# Fitting a nanobody to a helix and a strand

How does a binder grip a surface where greasy side chains, charged groups and exposed backbone lie side by side? That is the problem posed by a helix and its neighboring strand on the target, a UPF0033 domain-containing protein from Mogibacterium. Burying nonpolar atoms is generally favorable, but polar groups that lose their water need new partners.

Target sequence: MNKVDARGYSCPEPVIMTQNAVKDGTPVEVLVDSMTPVKNISRYAANNKLSMEYSETPEGDYLITLK

Starting nanobody: QVQLVESGGGLVQAGDSLRLSCAASGRTSTLLLVAWFRQAPGKEREFVAAIIILTEDTYYADSVRGRFTISKDNAKNTVNLRMNSLKSEDTAIYYCAASHILSVLLISPVSLYAYWGQGTQVTVSS

Folding the sequences together gives this model.
């Protein structure tokens, strides 16, 4: 599984969903709807030695890529 | 594109303190890392310190740990380097660098950072 739609979930669920997808291998794309999960996933990425980048979608969501 | 402008360099005496600022403009909303590097004459650019923009977690080269502090000023939208207890070996051009990529394993190589300022000179005399 390479793609995770975590919009509409409250913490800690987007991080948990991300962790589960990473277990299946990188790269992983994660879609979230606020900056709170972006920040929490960035902490997860740093602590787990993953590379991360993100962009804002036209709809105002955030697309995160972990490698 | 991201533009970075450093300020605050100058001539000081050993033992003095100095504060550098890095102002970012352009497409800054998705930056994840800002770092300071320095380059003494005849040497390679070396990593000094970095901050993760979203978490404000900080990383330091061993040569500056305990003397330098990197921080983010949200009101001014700057990243600052407070340099205490300066030594002659701190003399260098200091560069601000930024990346849209967060990688702790690759935080110190210059290749992680896509954007660079023009640098500010810091000179520490005895």
């Amino acid at each position: 599984m390479n793609k995770v739609d975590a919009r509409g979930y409250s913490c800690p669920e987007p991080v948990i969903m991300t962790q589960n997808a990473v277990k299946d291998g990188t790269p992983v794309e994660v879609l979230v709807d606020s900056m709170t999960p972006v920040k929490n996933i960035s902490r997860y990425a740093a602590n787990n030695k993953l590379s991360m980048e993100y962009s804002e979608t036209p709809e105002g969501d955030y697309l995160i890529t972990l490698k | 594109q991201v533009q970075l402008v450093e300020s605050g360099g100058g001539l000081v005496q050993a033992g003095d303190s100095l504060r550098l600022s890095c102002a970012a403009s352009g497409r800054t909303s998705t930056l994840l890392l800002v770092a300071w590097f320095r380059q003494a004459p005849g040497k390679e650019r070396e990593f000094v310190a970095a901050i993760i923009i979203l978490t404000e977690d900080t990383y330091y080269a061993d040569s500056v740990r305990g003397r330098f502090t990197i921080s983010k000023d949200n009101a001014k939208n700057t990243v600052n380097l407070r340099m205490n207890s300066l030594k002659s070996e701190d003399t260098a051009i200091y560069y601000c660098a930024a990346s849209h990529i967060l990688s702790v394993l690759l935080i110190s190589p210059v290749s992680l950072y896509a954007y660079w300022g023009q640098g500010t000179q810091v000179t520490v005399s005895s």

All structures and binding outcomes here are computed, not measured. Numbering runs sequentially along each chain instead of following an antibody scheme.

The nanobody starts with all three binding loops engaged. CDR1 lies against the target's strand from Met52 to Tyr54, and CDR2 meets its helix from Met35 to Arg43. CDR3 spans both, along with target Lys49 in the connecting loop. Each design makes replacements in the parent sequence, meaning the best binder so far.

## The inner end of CDR1

Is binding impaired by V34M?

Prediction: Not at all; it is greatly enhanced. Neither the binder's Val34 nor the new methionine makes steady contact with the target, so contacts do not explain the gain. The longer side chain may improve packing within the nanobody. V34M joins the parent sequence.

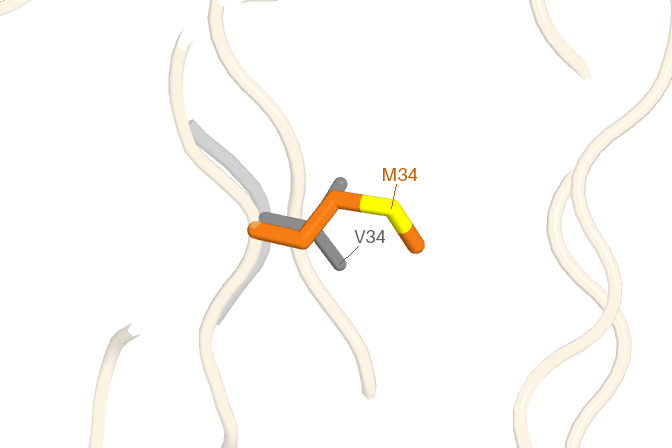
V34M, with the old side chain gray and the new one orange; target residues, blue in close-ups, are too distant to appear. In every panel, a dashed line is a polar contact in that particular model; the text counts only contacts that most of the models share.

## Where the loops meet strand and helix

What happens to binding if we go with L32H+D57S+L102R+V104F?

Prediction: It gets much weaker, and no reliable pose emerges. In the parent, binder Leu32 and Leu102 both rest against target Met52, while binder Val104 covers target Ala46 and binder Asp57 grazes target Arg43. Making the leucines polar could spoil that packing, but no single replacement can be blamed.

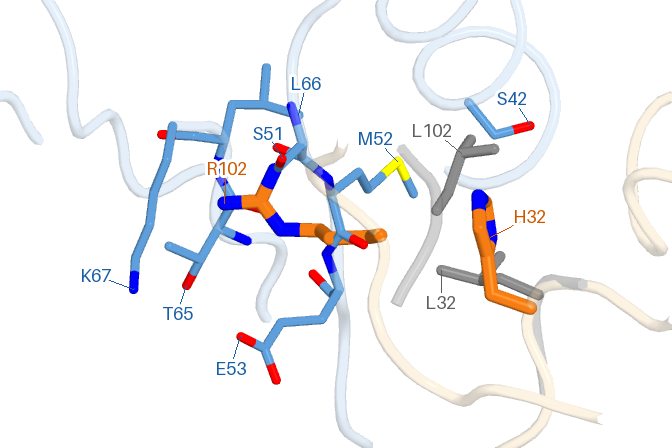
L102R and L32H, laid onto the parent's pose near target Ser42, Ser51, Met52 and Glu53.

Does L102V strengthen or weaken the complex with the target?

Prediction: It weakens it greatly. Leu102, in CDR3, nestles against target Ser42 and Met52, and its backbone hydrogen-bonds to that of Met52. With valine, the binder cannot be placed confidently. Valine is still nonpolar, so its shorter reach or its branching next to the backbone may be the trouble.

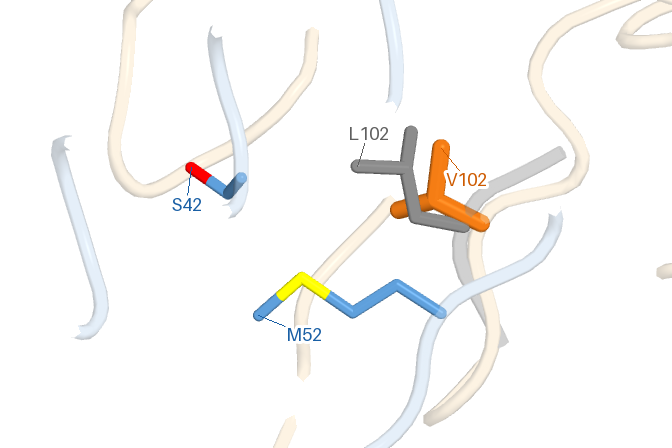
L102V, laid onto the parent's pose beside target Ser42 and Met52.

True or false: I101M would cost the binder some of its binding.

Prediction: True, much of it is lost. Ile101 in CDR3 only brushes target Met52, yet methionine leaves the pose uncertain. So light a contact hardly explains the loss; perhaps the stiffer isoleucine helps position its neighbor, Leu102.

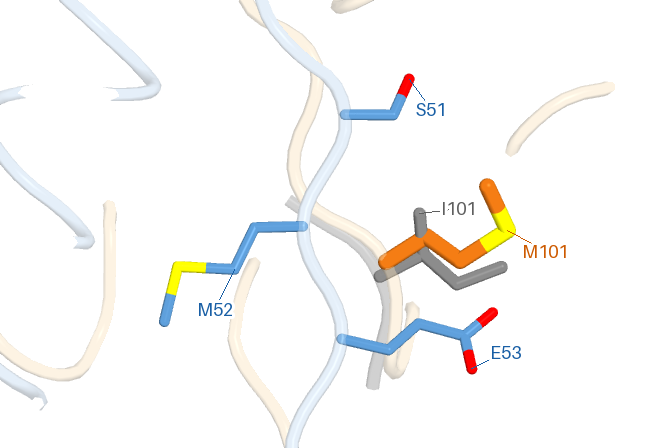
I101M beside target Ser51, Met52 and Glu53.

Is binding impaired by T30M+T55F+V104M+L105Y?

Prediction: Yes, severely. The original residues, spread over all three loops, lean on target Tyr54, Arg43, Ala46 and Lys49, respectively. Every replacement is larger, and no dependable pose results. Crowding is a plausible cause, though we cannot tell where.

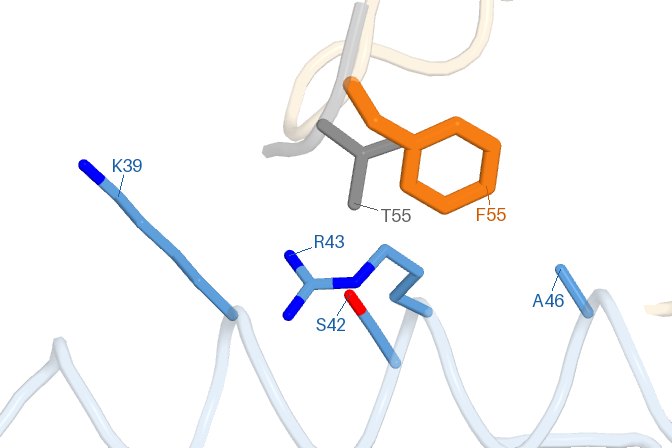
T55F among target Lys39, Ser42, Arg43 and Ala46.

What happens to binding with I52T+D57N+I101V+L102V?

Prediction: It falls steeply, leaving the complex poorly defined. Binder Ile52, Asp57 and Ile101 only skim target Ala46, Arg43 and Met52 in the parent. L102V is damaging alone and could account for the result, so we learn little about its companions.

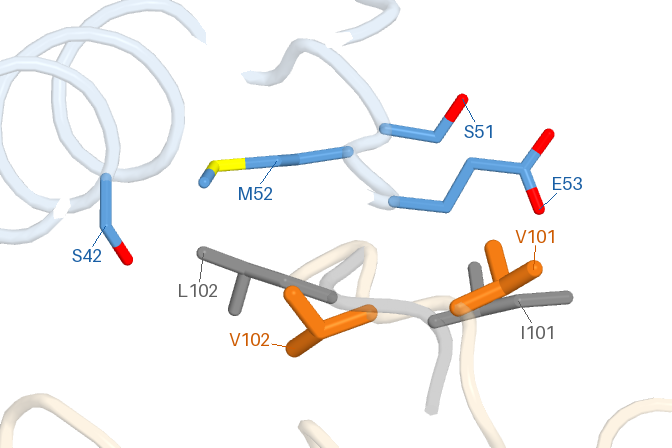
L102V and I101V near target Ser42, Ser51, Met52 and Glu53.

Does L32F strengthen or weaken the complex?

Prediction: It weakens it sharply. Leu32 in CDR1 lies along target Met52, Glu53 and Tyr54, whereas phenylalanine yields no trustworthy pose. Both are hydrophobic, which suggests that a broad, rigid ring is a poor match for this stretch of strand.

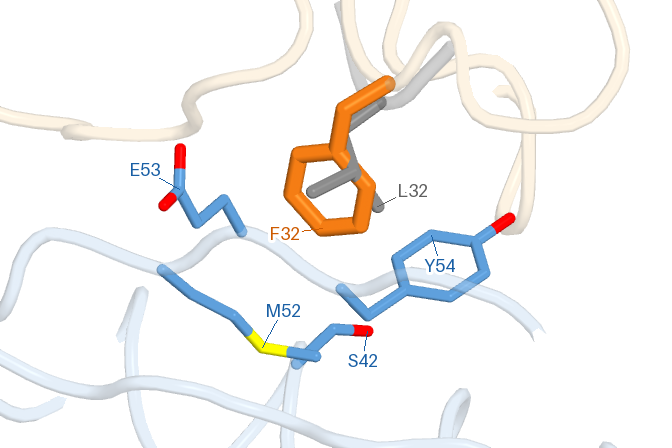
L32F beside target Ser42, Met52, Glu53 and Tyr54.

## CDR3's outer stretch and the contact face

True or false: V110P would cost the binder some of its hold on the target.

Prediction: False; it gains binding. Neither valine nor proline at this CDR3 position touches the target steadily, but binder Asp57 now forms a salt bridge with target Arg43. Proline restricts the backbone and may settle the loops into a more favorable arrangement. The parent sequence now carries V34M+V110P.

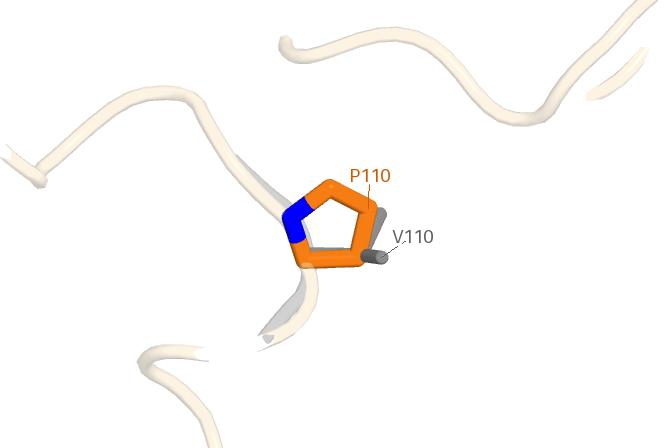
V110P, with no target residue near enough to draw.

Is binding impaired by L32F+I52T+L102V+L105S?

Prediction: Yes, heavily, and the binder's placement becomes doubtful. L32F and L102V each hurt alone, and the other replacements do not rescue them. Serine also lacks the nonpolar bulk that binder Leu105 sets against target Lys49.

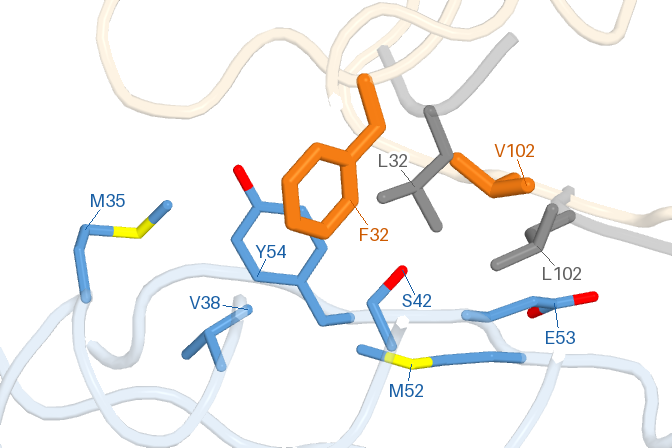
L32F and L102V with target Met35, Val38, Ser42 and Met52 through Tyr54.

What happens to binding if we choose T30I+Y59L+L102E+V104I?

Prediction: It becomes far weaker, with no convincing pose. In the parent, binder Thr30 meets target Tyr54, while binder Val104 and, faintly, Tyr59 meet target Ala46. Glutamate in place of binder Leu102 could bury a charge beside target Ser42, although this design does not isolate that cost.

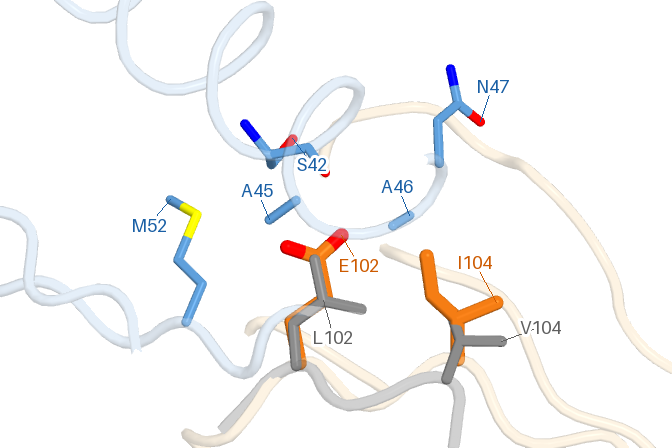
L102E and V104I, laid onto the parent's pose near target Ser42, Ala46 and Met52.

Does L32H strengthen or weaken the complex?

Prediction: It weakens it greatly. The fit of binder Leu32 along the target's strand gives way to an uncertain pose. Histidine is more polar than leucine, but nonpolar phenylalanine also fares badly, so ring shape may be the shared problem.

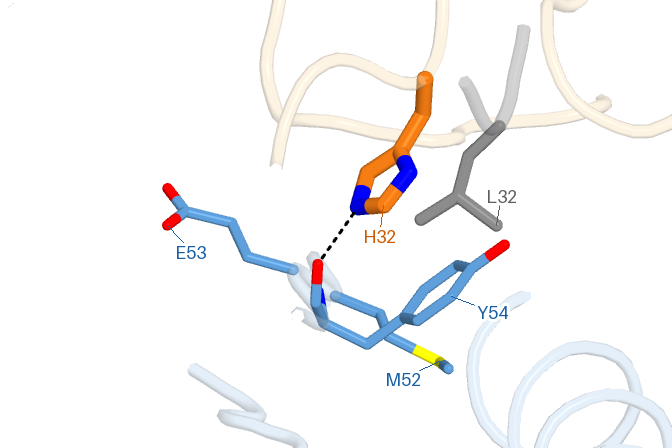
L32H beside target Met52, Glu53 and Tyr54.

True or false: I52V+D57S+I101T+L105P would cost the binder some binding.

Prediction: True, a great deal. Binder Ser57 cannot keep aspartate's salt bridge to target Arg43, and binder Val52 loses a faint touch on target Ala46. In CDR3, Thr101 skims the strand and Pro105 still meets target Lys49, but the unchanged Leu102 loses its packing against target Ser42. A looser hold on the helix may explain the combined effect.

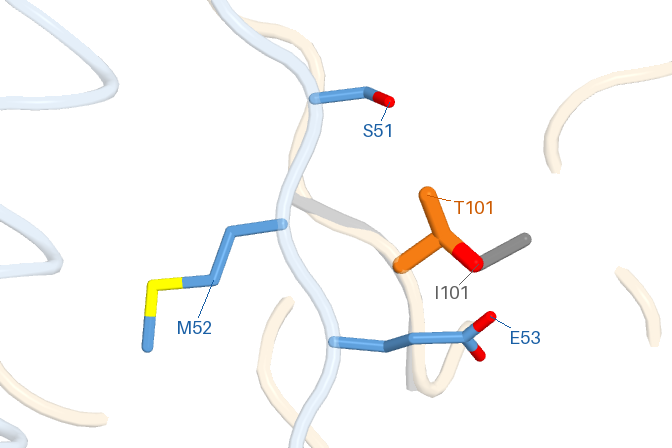
I101T beside target Ser51, Met52 and Glu53.

Is binding impaired by T30I+L102D+V104F+L105W?

Prediction: Yes, drastically, and no pose can be trusted. Besides altering the CDR1 contact with target Tyr54, this design puts a charge and two large rings where aliphatic CDR3 side chains meet target Ser42, Ala46 and Lys49. Charge burial, crowding or both could be responsible.

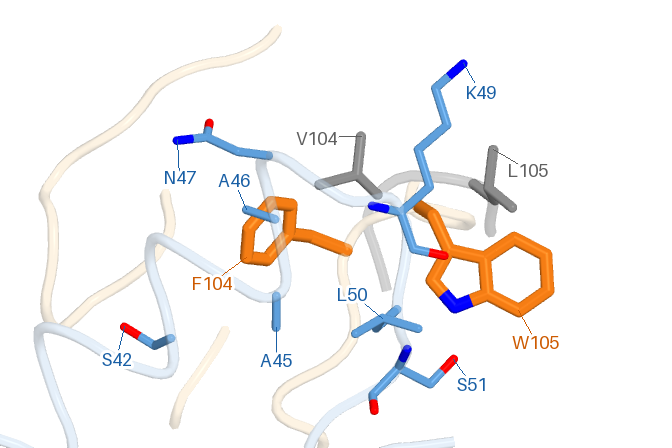
L105W and V104F, laid onto the parent's pose near target Ala46, Asn47 and Lys49.

## CDR2 and the flanks of CDR3

What happens to binding if we go with L54M?

Prediction: It gets much weaker. Leu54 in CDR2 sits against target Met35, Val38 and Lys39. Methionine keeps these partners and also reaches target Tyr54, so the contacts do not explain the loss. Its flexible chain may cost more to immobilize, or fit less snugly than branched leucine.

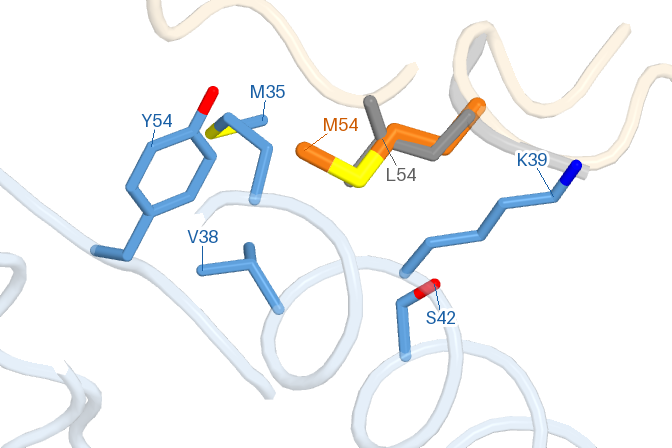
L54M among target Met35, Val38, Lys39, Ser42 and Tyr54.

Does I52G+H100R+S108R+A114S strengthen or weaken the complex?

Prediction: It strengthens it. Gly52 in CDR2 gives up a glancing contact with target Ala46. In CDR3, Arg100 brushes target Met52 and Glu53 as histidine does, while positions 108 and 114 still have no steady contact. Meanwhile, binder Leu54 and Thr55 both gain packing against target Ser42. Glycine might let CDR2 settle closer, but the credit belongs to the group, and all four replacements enter the parent sequence.

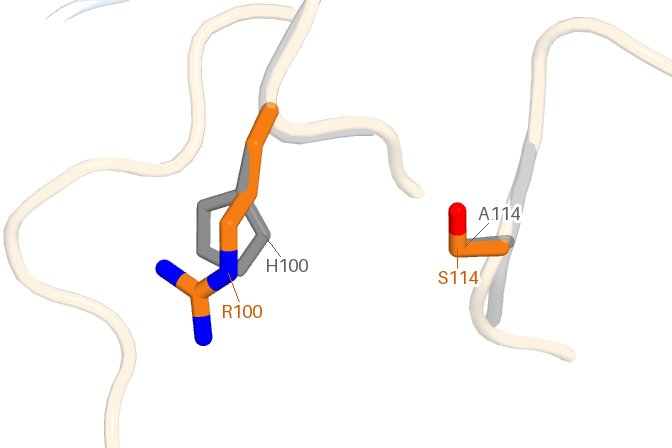
H100R and A114S, with no target residue close enough to draw.

## Along the strand and back to the helix

True or false: L32I would cost the binder some of its binding.

Prediction: True, binding is lost. Binder Ile32 keeps target Met52 and Tyr54 but lets go of Glu53. Binder Ile101 picks up that contact, while its neighbor Leu102 stops packing against target Ser42. Merely moving a side chain's branch point appears to shift the fit across loops.

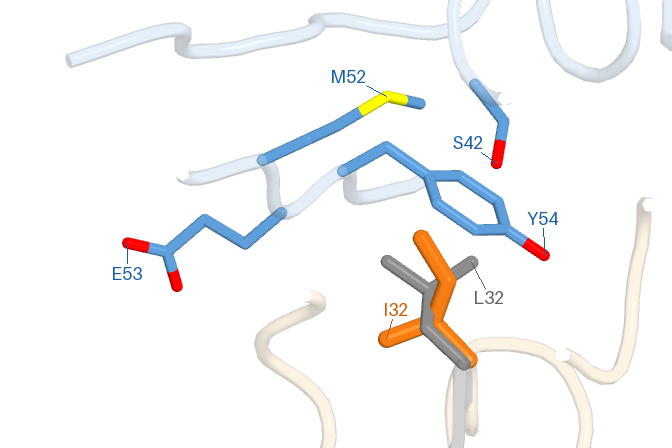
L32I beside target Ser42, Met52, Glu53 and Tyr54.

Is binding impaired by R100F?

Prediction: Yes, it is impaired. Either residue at this CDR3 position only grazes target Met52 and Glu53, and binder Leu54 even gains contact with target Tyr54, so contacts offer no clear reason. Arginine's positive charge may suit the nearby glutamate, though no salt bridge is modelled.

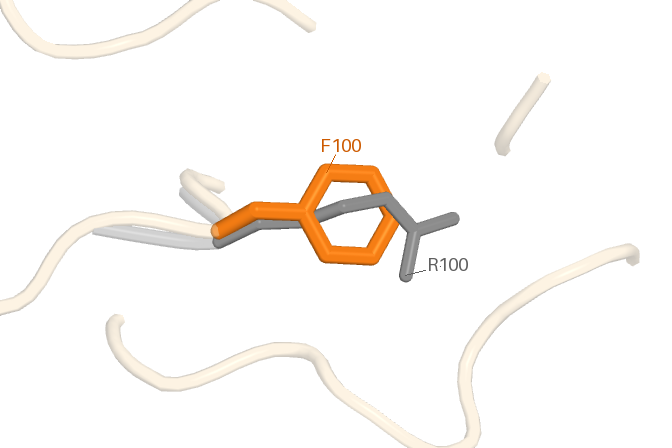
R100F, with no target residue within drawing distance.

What happens to binding with V104P?

Prediction: It gets weaker. This CDR3 proline keeps valine's contact with target Ala46 and adds Lys49. As with L32I, binder Ile101 gains target Glu53 while binder Leu102 loses target Ser42. Proline's constrained backbone may pull the loop out of its preferred fit.

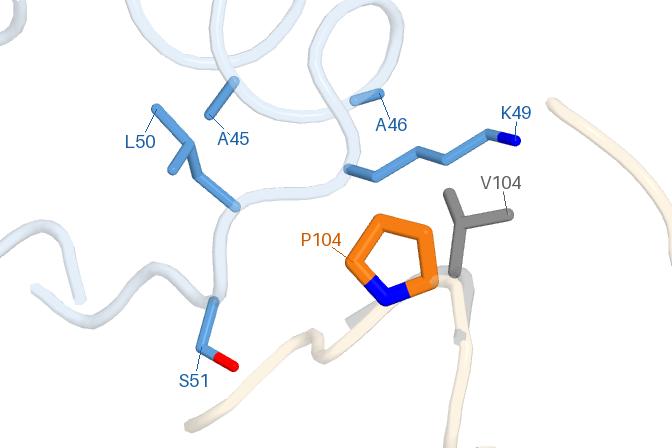
V104P near target Ala45, Ala46, Lys49, Leu50 and Ser51.

Does L54Y+R100M+S103N+L105A strengthen or weaken the complex?

Prediction: It weakens it severely, leaving no reliable pose. The replacements enlarge binder Leu54 against the helix, remove the charge of binder Arg100 and shorten binder Leu105 beside target Lys49. They also alter binder Ser103, which hydrogen-bonds to target Ser51. Any of these could contribute.

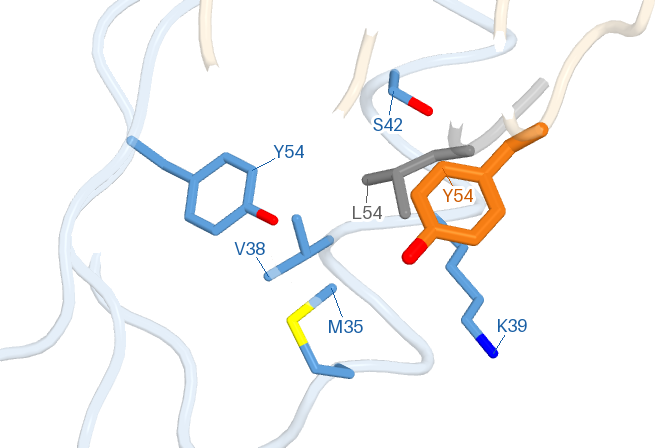
L54Y among target Met35, Val38, Lys39, Ser42 and Tyr54.

## The whole interface

The best design carries V34M+I52G+H100R+S108R+V110P+A114S. It is predicted to bind far better than the starting nanobody, and its interface is modelled with confidence.

Final sequence: QVQLVESGGGLVQAGDSLRLSCAASGRTSTLLLMAWFRQAPGKEREFVAAIGILTEDTYYADSVRGRFTISKDNAKNTVNLRMNSLKSEDTAIYYCAASRILSVLLIRPPSLYSYWGQGTQVTVSS

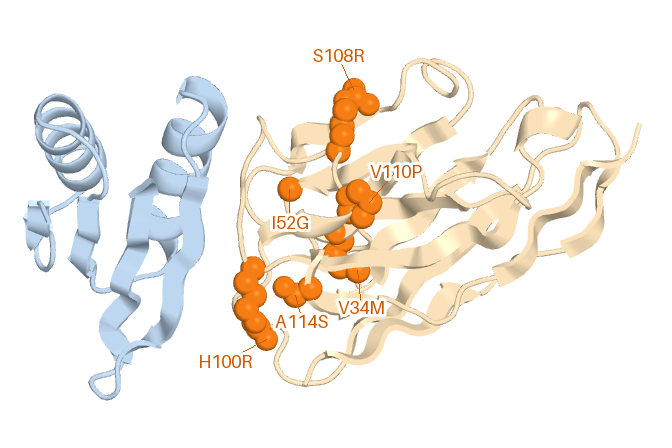
The final complex, with the target pale blue, the binder pale orange and side chains that differ from the start as orange spheres.

What does this target want from a binder? The predictions favor leucine at three binder positions: Leu32 along the target's strand, Leu54 against its helix, and Leu102 between them, touching target Ser42 and pairing backbones with target Met52. They also prefer isoleucine to methionine at binder position 101.

Around this core, the favored design keeps small polar residues: Ser29 and Thr30 at target Tyr54, Thr55 at target Ser42 and Arg43, and Ser103 at target Ser51. Its nonpolar Val104 and Leu105 cover target Ala46 and Lys49. Of these surrounding positions, only 104 is tested alone, so the preferences are less certain.

The predictions disfavor rings at binder position 32, phenylalanine at 100, proline at 104, and even the conservative swaps tried at the core leucines. Charges at 102 also look unfavorable, though they appear only in combinations. An added contact is no guarantee of a gain. What the predictions favor is keeping the main contact residues and adjusting the positions around them, with Met34, Pro110 and the combination of Gly52, Arg100, Arg108 and Ser114.